Tuning a minibinder against [ribosomal protein bS18]-alanine N-acetyltransferase

Target acetyltransferase: MRKEDLPDVLVIESLSFAEPWTDEMFVHELDSERFAASLVARADQGTGERIVGFLCAWIFSGELHINNLAVHPRYRGRGVASQLMDAILTCAYAKHVTVGYLEVRASNEAAAALYQSYGFQPIGRRRNYYEHPREDAIVMRRQPF

Starting 63-residue binder: RRRLLGIQILEYTADRIRWQLFERDGGERRRRRFTFTSLAEAREFFVEARHEFLRSRDSDAAV

Structure prediction before any mutation:
Amino acid sequence: MRKEDLPDVLVIESLSFAEPWTDEMFVHELDSERFAASLVARADQGTGERIVGFLCAWIFSGELHINNLAVHPRYRGRGVASQLMDAILTCAYAKHVTVGYLEVRASNEAAAALYQSYGFQPIGRRRNYYEHPREDAIVMRRQPF
Amino acid sequence: RRRLLGIQILEYTADRIRWQLFERDGGERRRRRFTFTSLAEAREFFVEARHEFLRSRDSDAAV
């Protein structure tokens, strides 16, 4: 992900979540090179390549934390999220990650199923973690890596 | 309401880890800096900062 990608990333973010990350939050991710990993997925649109998904993660002290994952609504269910997951796990493996963590809305069955297919398992719950609507998070972990 | 917009590592040496937080409080932007000489304390700080950051906006998946 580069700063020139942010307009397309922000469109996908705004289409995906009730309280989207701001432009400033993504700029800070790109400036945090020591531990932040931000990926984009591109698809050929006949008129050129287009950004169709992204993933933002933190890798620190042998831990992978997946913070944000979104696919453009028109490209969902087509393996885009799986390609982003493949790429971040390859990056984490190269950086000697030993454990991965993430959170999802308790109602987010599609994302939970995706993460389980990548070896993440539910380990706990954070009450009222999300707003608008207010909802619990399911904490998921992958270990061993 | 105070919201954490981002974090950065300013320094990572054998003797210290320095963090910088980027915050927004009532429309004002602030930078706060924290220095730790223990990796255990720095990791504890990272975990707490991450949760504060994630709760500022939706940090979920749409697949």

The binder's strands and helix cover a hydrophobic patch formed by target W21, M25, F35, W58 and F60, with target E24, E63 and E103 offering salt bridges. Its C-terminal tail runs past target E19 and along the backbone of target L69 and V71. Nothing here is measured: all structures and effects are computed predictions.

Each mutant is compared with the parent sequence, meaning the best design so far, and its mutations are dropped unless I say they carry forward. Mutations are always in the binder.

Start with F46A and R50A in the helix. F46 sits against target F35, W58, F60 and H65, while R50 hydrogen-bonds to target H65 and N67 and pairs with E103. The mutant is worth a look, because it severely impairs predicted binding. No reliable pose emerges, probably because alanine replaces neither the aromatic packing nor the polar network.

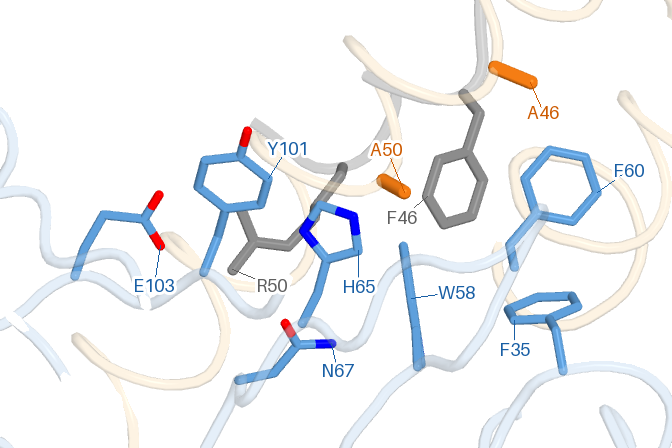
R50A and F46A overlaid on the parent pose near target F35, W58, H65 and E103, with old side chains gray, new ones orange and target residues blue. In every panel, a dashed line is a polar contact in that particular model; a bond that most other predictions lack is treated as absent in the text.

Next come G6N and V63N. G6, in the first strand, grazes target H28, and the terminal V63 nestles among target L69, A81, A110, A111 and L114. Once both are in, expected affinity is far lower. The model cannot settle on a pose; a polar amide plausibly suits that greasy pocket poorly.

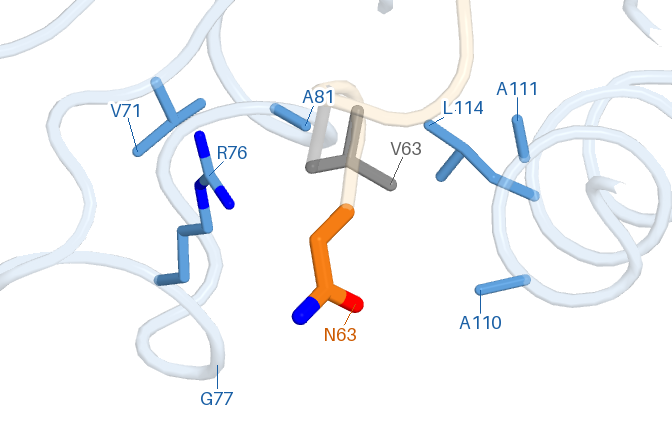
V63N among target A81, A110, A111 and L114.

I7L and F53M change a strand residue touching target F35 and W58 and a helix residue touching target W21, M25 and W58. The model says they strengthen the interface, so both carry forward. Each keeps its partners, and binder R57 gains a salt bridge to target E19. The new hydrophobic shapes may simply fit the patch better.

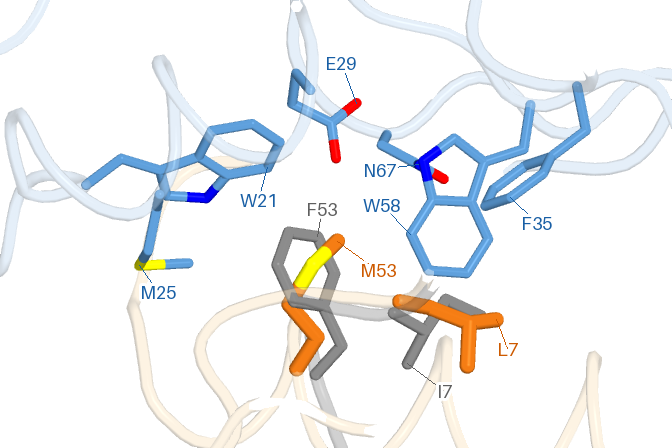
F53M and I7L beside target W21, M25, F35 and W58.

L54Q and R57T sit around the helix end, where L54 contacts target W21, N67 and Y129, and R57 contacts target E19, W21 and M25. Together they impair predicted binding. Q54 hydrogen-bonds to the target N67 backbone and T57 to target W21, but these bonds apparently don't repay the loss of leucine's nonpolar surface and the E19 contact.

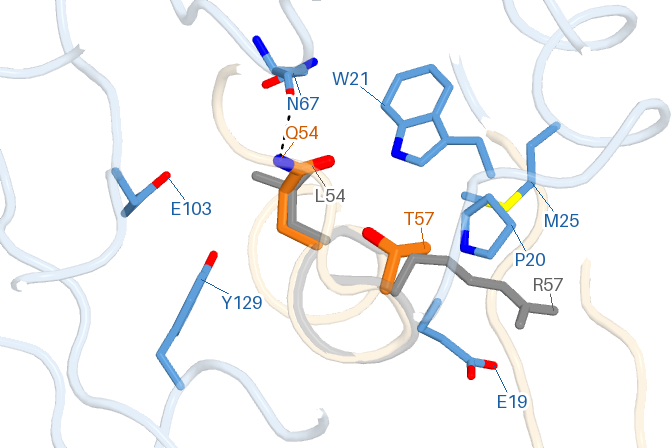
R57T and L54Q near target E19, W21, N67 and Y129.

Now take H51D and S59W. Helix residue H51 hydrogen-bonds to target R126 and Y129; tail residue S59 bonds to target E13 and lies against F17 and W21. With both in place, predicted affinity is much lower. There is no dependable pose. Tryptophan may crowd the tail, though losing the histidine could matter as much.

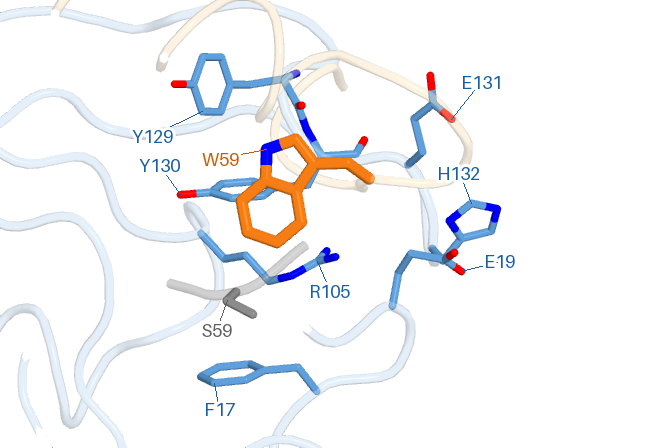
S59W overlaid on the parent pose near target F17, E19 and Y130.

L5K and R24S alter two strand residues that meet target E24, L5 by packing and R24 by a salt bridge. The model says they greatly weaken the interface. K5 still touches E24, but S24 has no lasting partner, so the missing charge pair is a reasonable suspect.

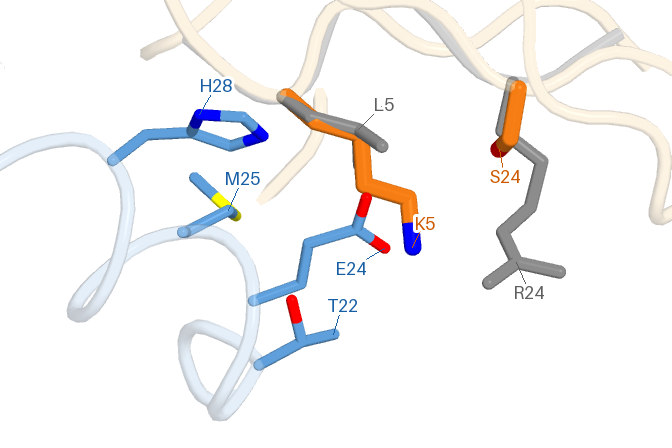
L5K and R24S near target E24, M25 and H28.

Y12F and F22L also lie on the strands, with Y12 against target F60 and F22 against target H28. The pair is predicted to impair binding. Both replacements keep those partners, while binder I9 loses target F60. The contacts offer little further explanation.

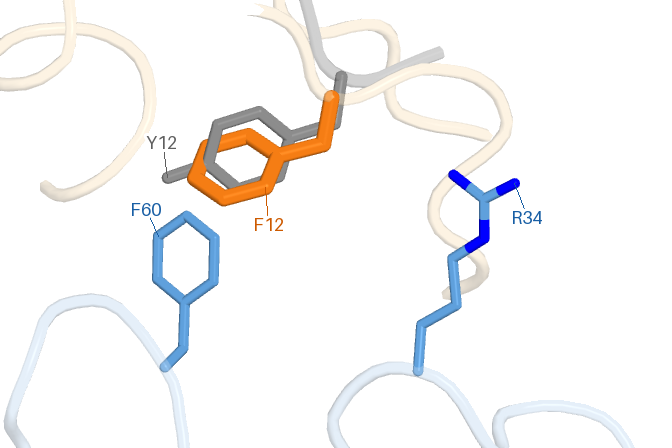
Y12F beside target R34 and F60.

With R55F and R57K, the first arginine only brushes target Y129, while the second lies on target W21 and M25 and pairs with E19. Once they are swapped, expected affinity falls sharply. No trustworthy pose remains, so keeping a positive charge at 57 seems insufficient in this combination.

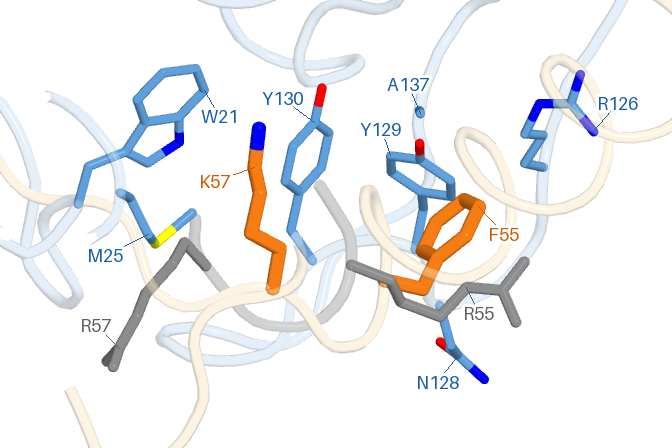
R57K and R55F overlaid on the parent pose near target W21, M25 and Y129.

F46L and R55K replace the ring on target F35, W58 and F60 and the arginine near target Y129. The model says the interface stays about as strong. L46 keeps those aromatic partners and K55 rests on Y129, suggesting that a medium-sized aliphatic side chain can stand in for the ring.

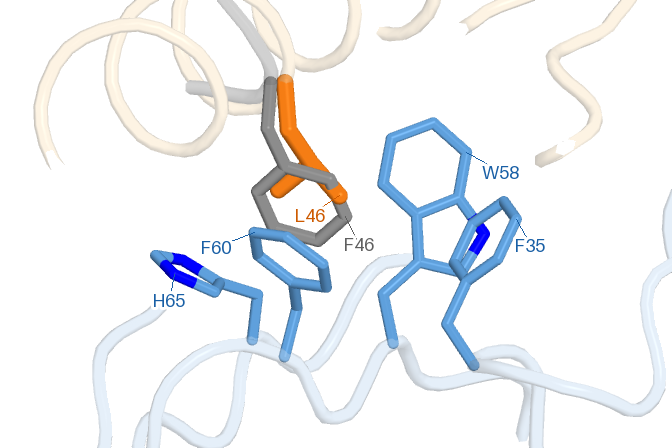
F46L against target F35, W58, F60 and H65.

Consider L54R and D58N. L54 touches target W21, N67 and Y129, while D58 in the tail pairs with target R105 and bonds to the target backbone at E19, E131 and H132. This mutant badly impairs modelled binding. R54 reaches target E103 but leaves W21 and Y129, and N58 merely touches target Y130. The new salt bridge probably cannot offset the lost packing and tail anchoring.

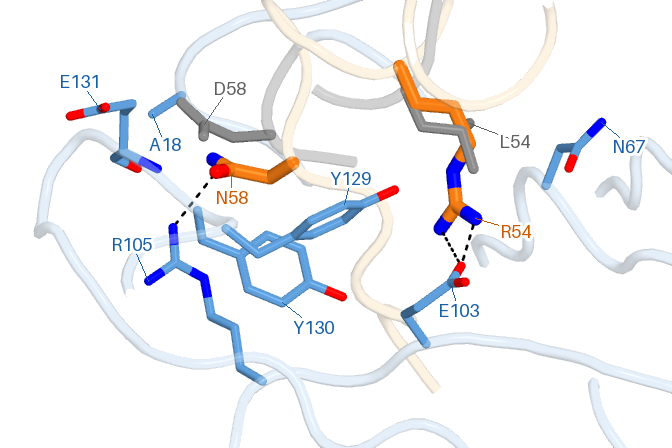
D58N and L54R near target N67, E103, R105 and Y130.

R55H and R57L again replace the arginine skimming target Y129 and the one spanning target E19, W21 and M25. Once both are in, predicted affinity is far lower. Without a credible pose, I can't tell which change does the damage.

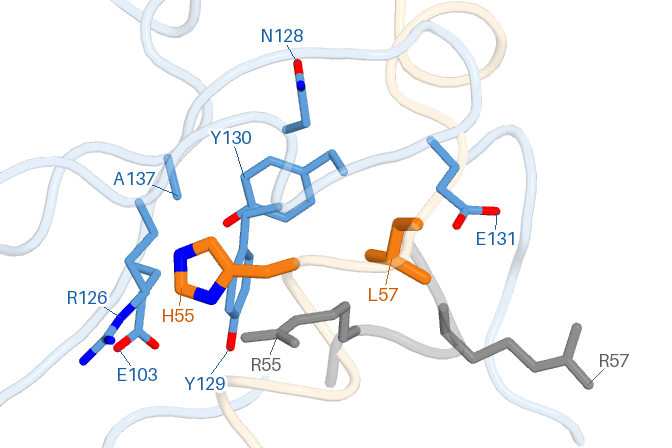
R57L and R55H overlaid on the parent pose near target R126, Y129 and Y130.

L7K and A61L change the strand leucine on target F35 and W58 and the tail alanine against target Y115. The model says the interface is much weaker, and it finds no convincing placement. Lysine would put charge on an aromatic patch, and leucine may be too large for the alanine's space.

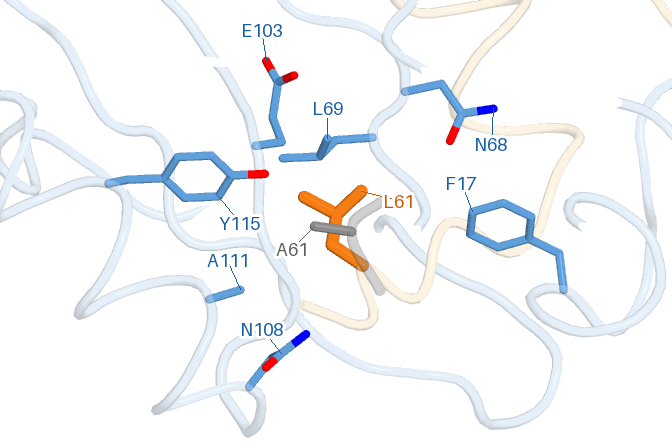
A61L among target L69, N108 and Y115.

Y12F comes up again, now with R43S. Y12 touches target F60, and R43 in the helix pairs with target E63. The combination impairs predicted binding. F12 keeps its contact, while S43 trades the salt bridge for a hydrogen bond to target S61. That may be a poor exchange, but Y12F appears in both weaker mutants and could contribute.

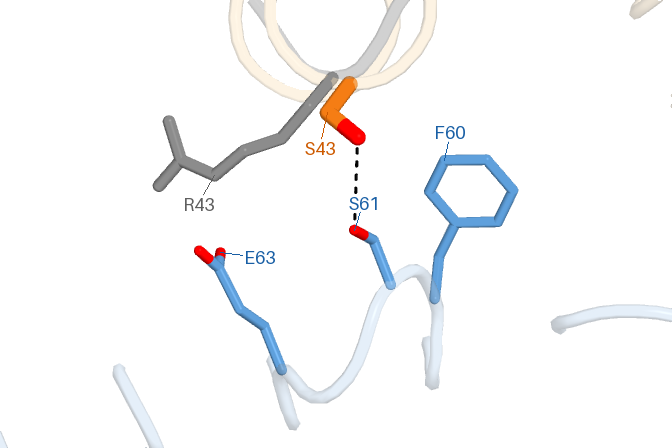
R43S near target F60, S61 and E63.

L4M and L54M replace a strand leucine that skims target M25 and the helix leucine on target W21, N67 and Y129. With both in, expected affinity is essentially unchanged. M4 stays peripheral and M54 keeps N67 and Y129, consistent with position 54 accepting another nonpolar side chain of similar size.

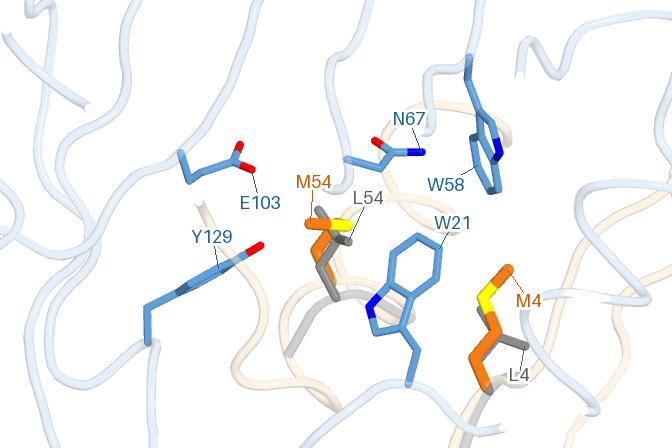
L54M and L4M near target W21, W58, N67 and Y129.

Next are I9L and D60G. I9, on the first strand, contacts target R34, F35 and F60; D60, in the tail, contacts target V104, R105 and Y130 and hydrogen-bonds to N108. They merit a look because they improve predicted binding, and both carry forward. Binder L9 and L10 gain backbone hydrogen bonds to target R34, while G60 keeps only its backbone bond to target L69. Better strand anchoring or a more relaxed tail could outweigh the lost contacts.

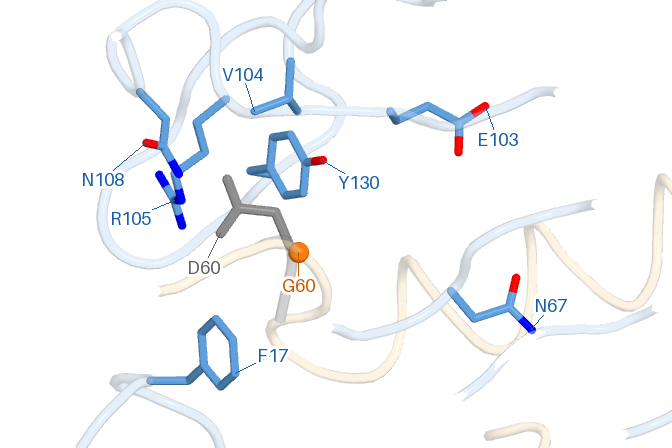
D60G near target V104, R105, N108 and Y130.

R29I and F46W change a third-strand arginine paired with target E24 and the ring on target F35, W58, F60 and H65. The model says they weaken the interface severely. I29 hardly reaches E24, and W46 loses F35. The missing salt bridge, an oversized ring or both may be responsible.

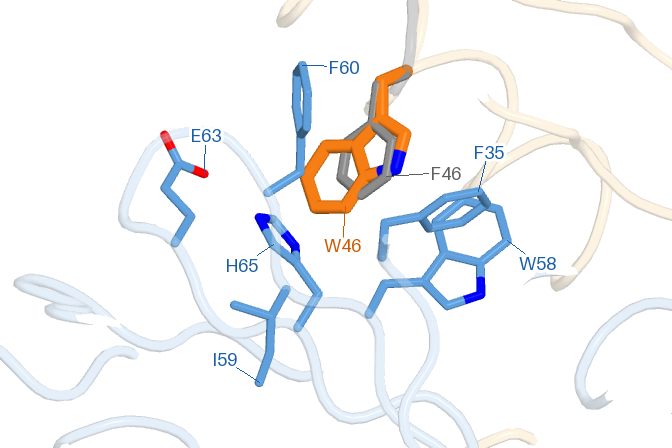
F46W beside target F35, W58, F60 and H65.

L5I and W19F are strand changes, with L5 touching target E24 and W19 touching target F35 and F60. Once they are in, predicted affinity is higher, and both join the parent sequence. I5 adds target M25 and H28, while F19 keeps only F60. Branched isoleucine suits strands and may pack better here, though its effect isn't isolated.

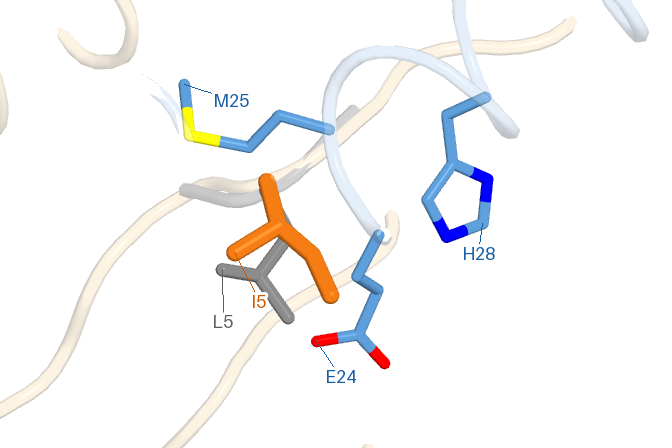
L5I against target E24, M25 and H28.

Y12K and L39E put charges at a strand and a helix position that both touch target F60. They don't appreciably move predicted binding. K12 still lies on F60, presumably through its aliphatic stem, and E39 hydrogen-bonds to target S61. This edge seems tolerant of polar groups.

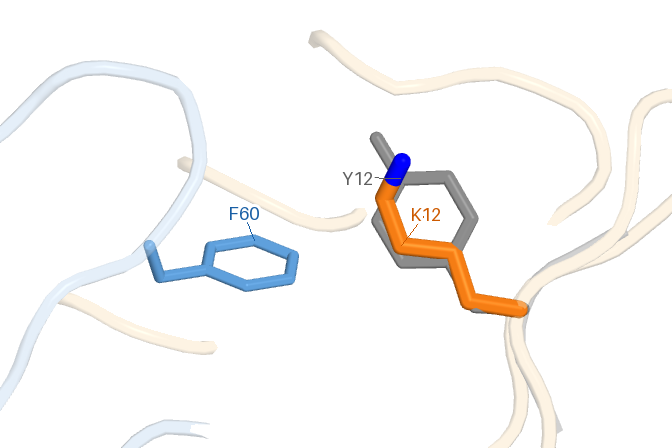
Y12K beside target F60.

R31E and R57H replace a strand arginine with no stable target contact and the one on target E19, W21 and M25. The model says the interface holds about as well. E31 remains unengaged, and H57 touches target E19, P20 and W21. Arginine thus seems dispensable at 57 in this parent, perhaps because histidine preserves enough packing.

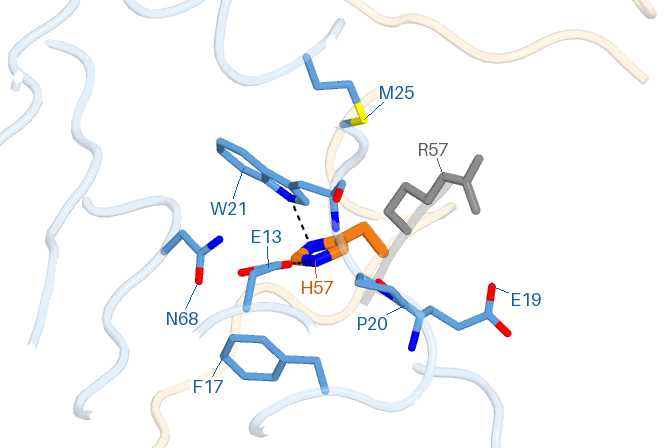
R57H near target E19, P20 and W21.

The best design overall carries L5I, I7L, I9L, W19F, F53M and D60G, and is predicted to bind far better than the start: RRRLIGLQLLEYTADRIRFQLFERDGGERRRRRFTFTSLAEAREFFVEARHEMLRSRDSGAAV

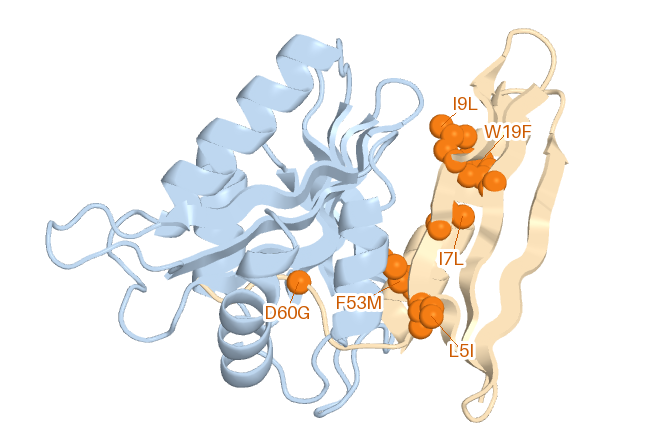
The final complex, with the target pale blue, the binder pale orange and side chains that differ from the start as orange spheres.

So what does this target want? Every mutant changes two residues, so single-position preferences are inferences. The predictions favor moderately sized hydrophobic side chains across the main patch: isoleucine at binder 5 by target M25 and H28, leucines at 7 and 9 on target F35, phenylalanine at 19 on target F60, phenylalanine or leucine at 46, and methionine at 53 against target W21 and W58. Leucine or methionine suits binder 54.

Around that core, they favor keeping binder R24 and R29 for target E24, binder R43 for target E63, binder R50 for target E103, and binder H51 for target R126 and Y129. The tail fares best with D58 facing target R105, small residues at 59 to 62 that let its backbone meet target L69 and V71, and nonpolar V63 in the pocket. Binder 12, 31 and 39 accept new charges, 55 accepts lysine and 57 histidine.

The predictions disfavor mutants that remove the arginines facing target E24, E63 and E103, put polar or charged groups at binder 7, 54 or 63, add bulk at 59 or 61, or make 46 very small or very large.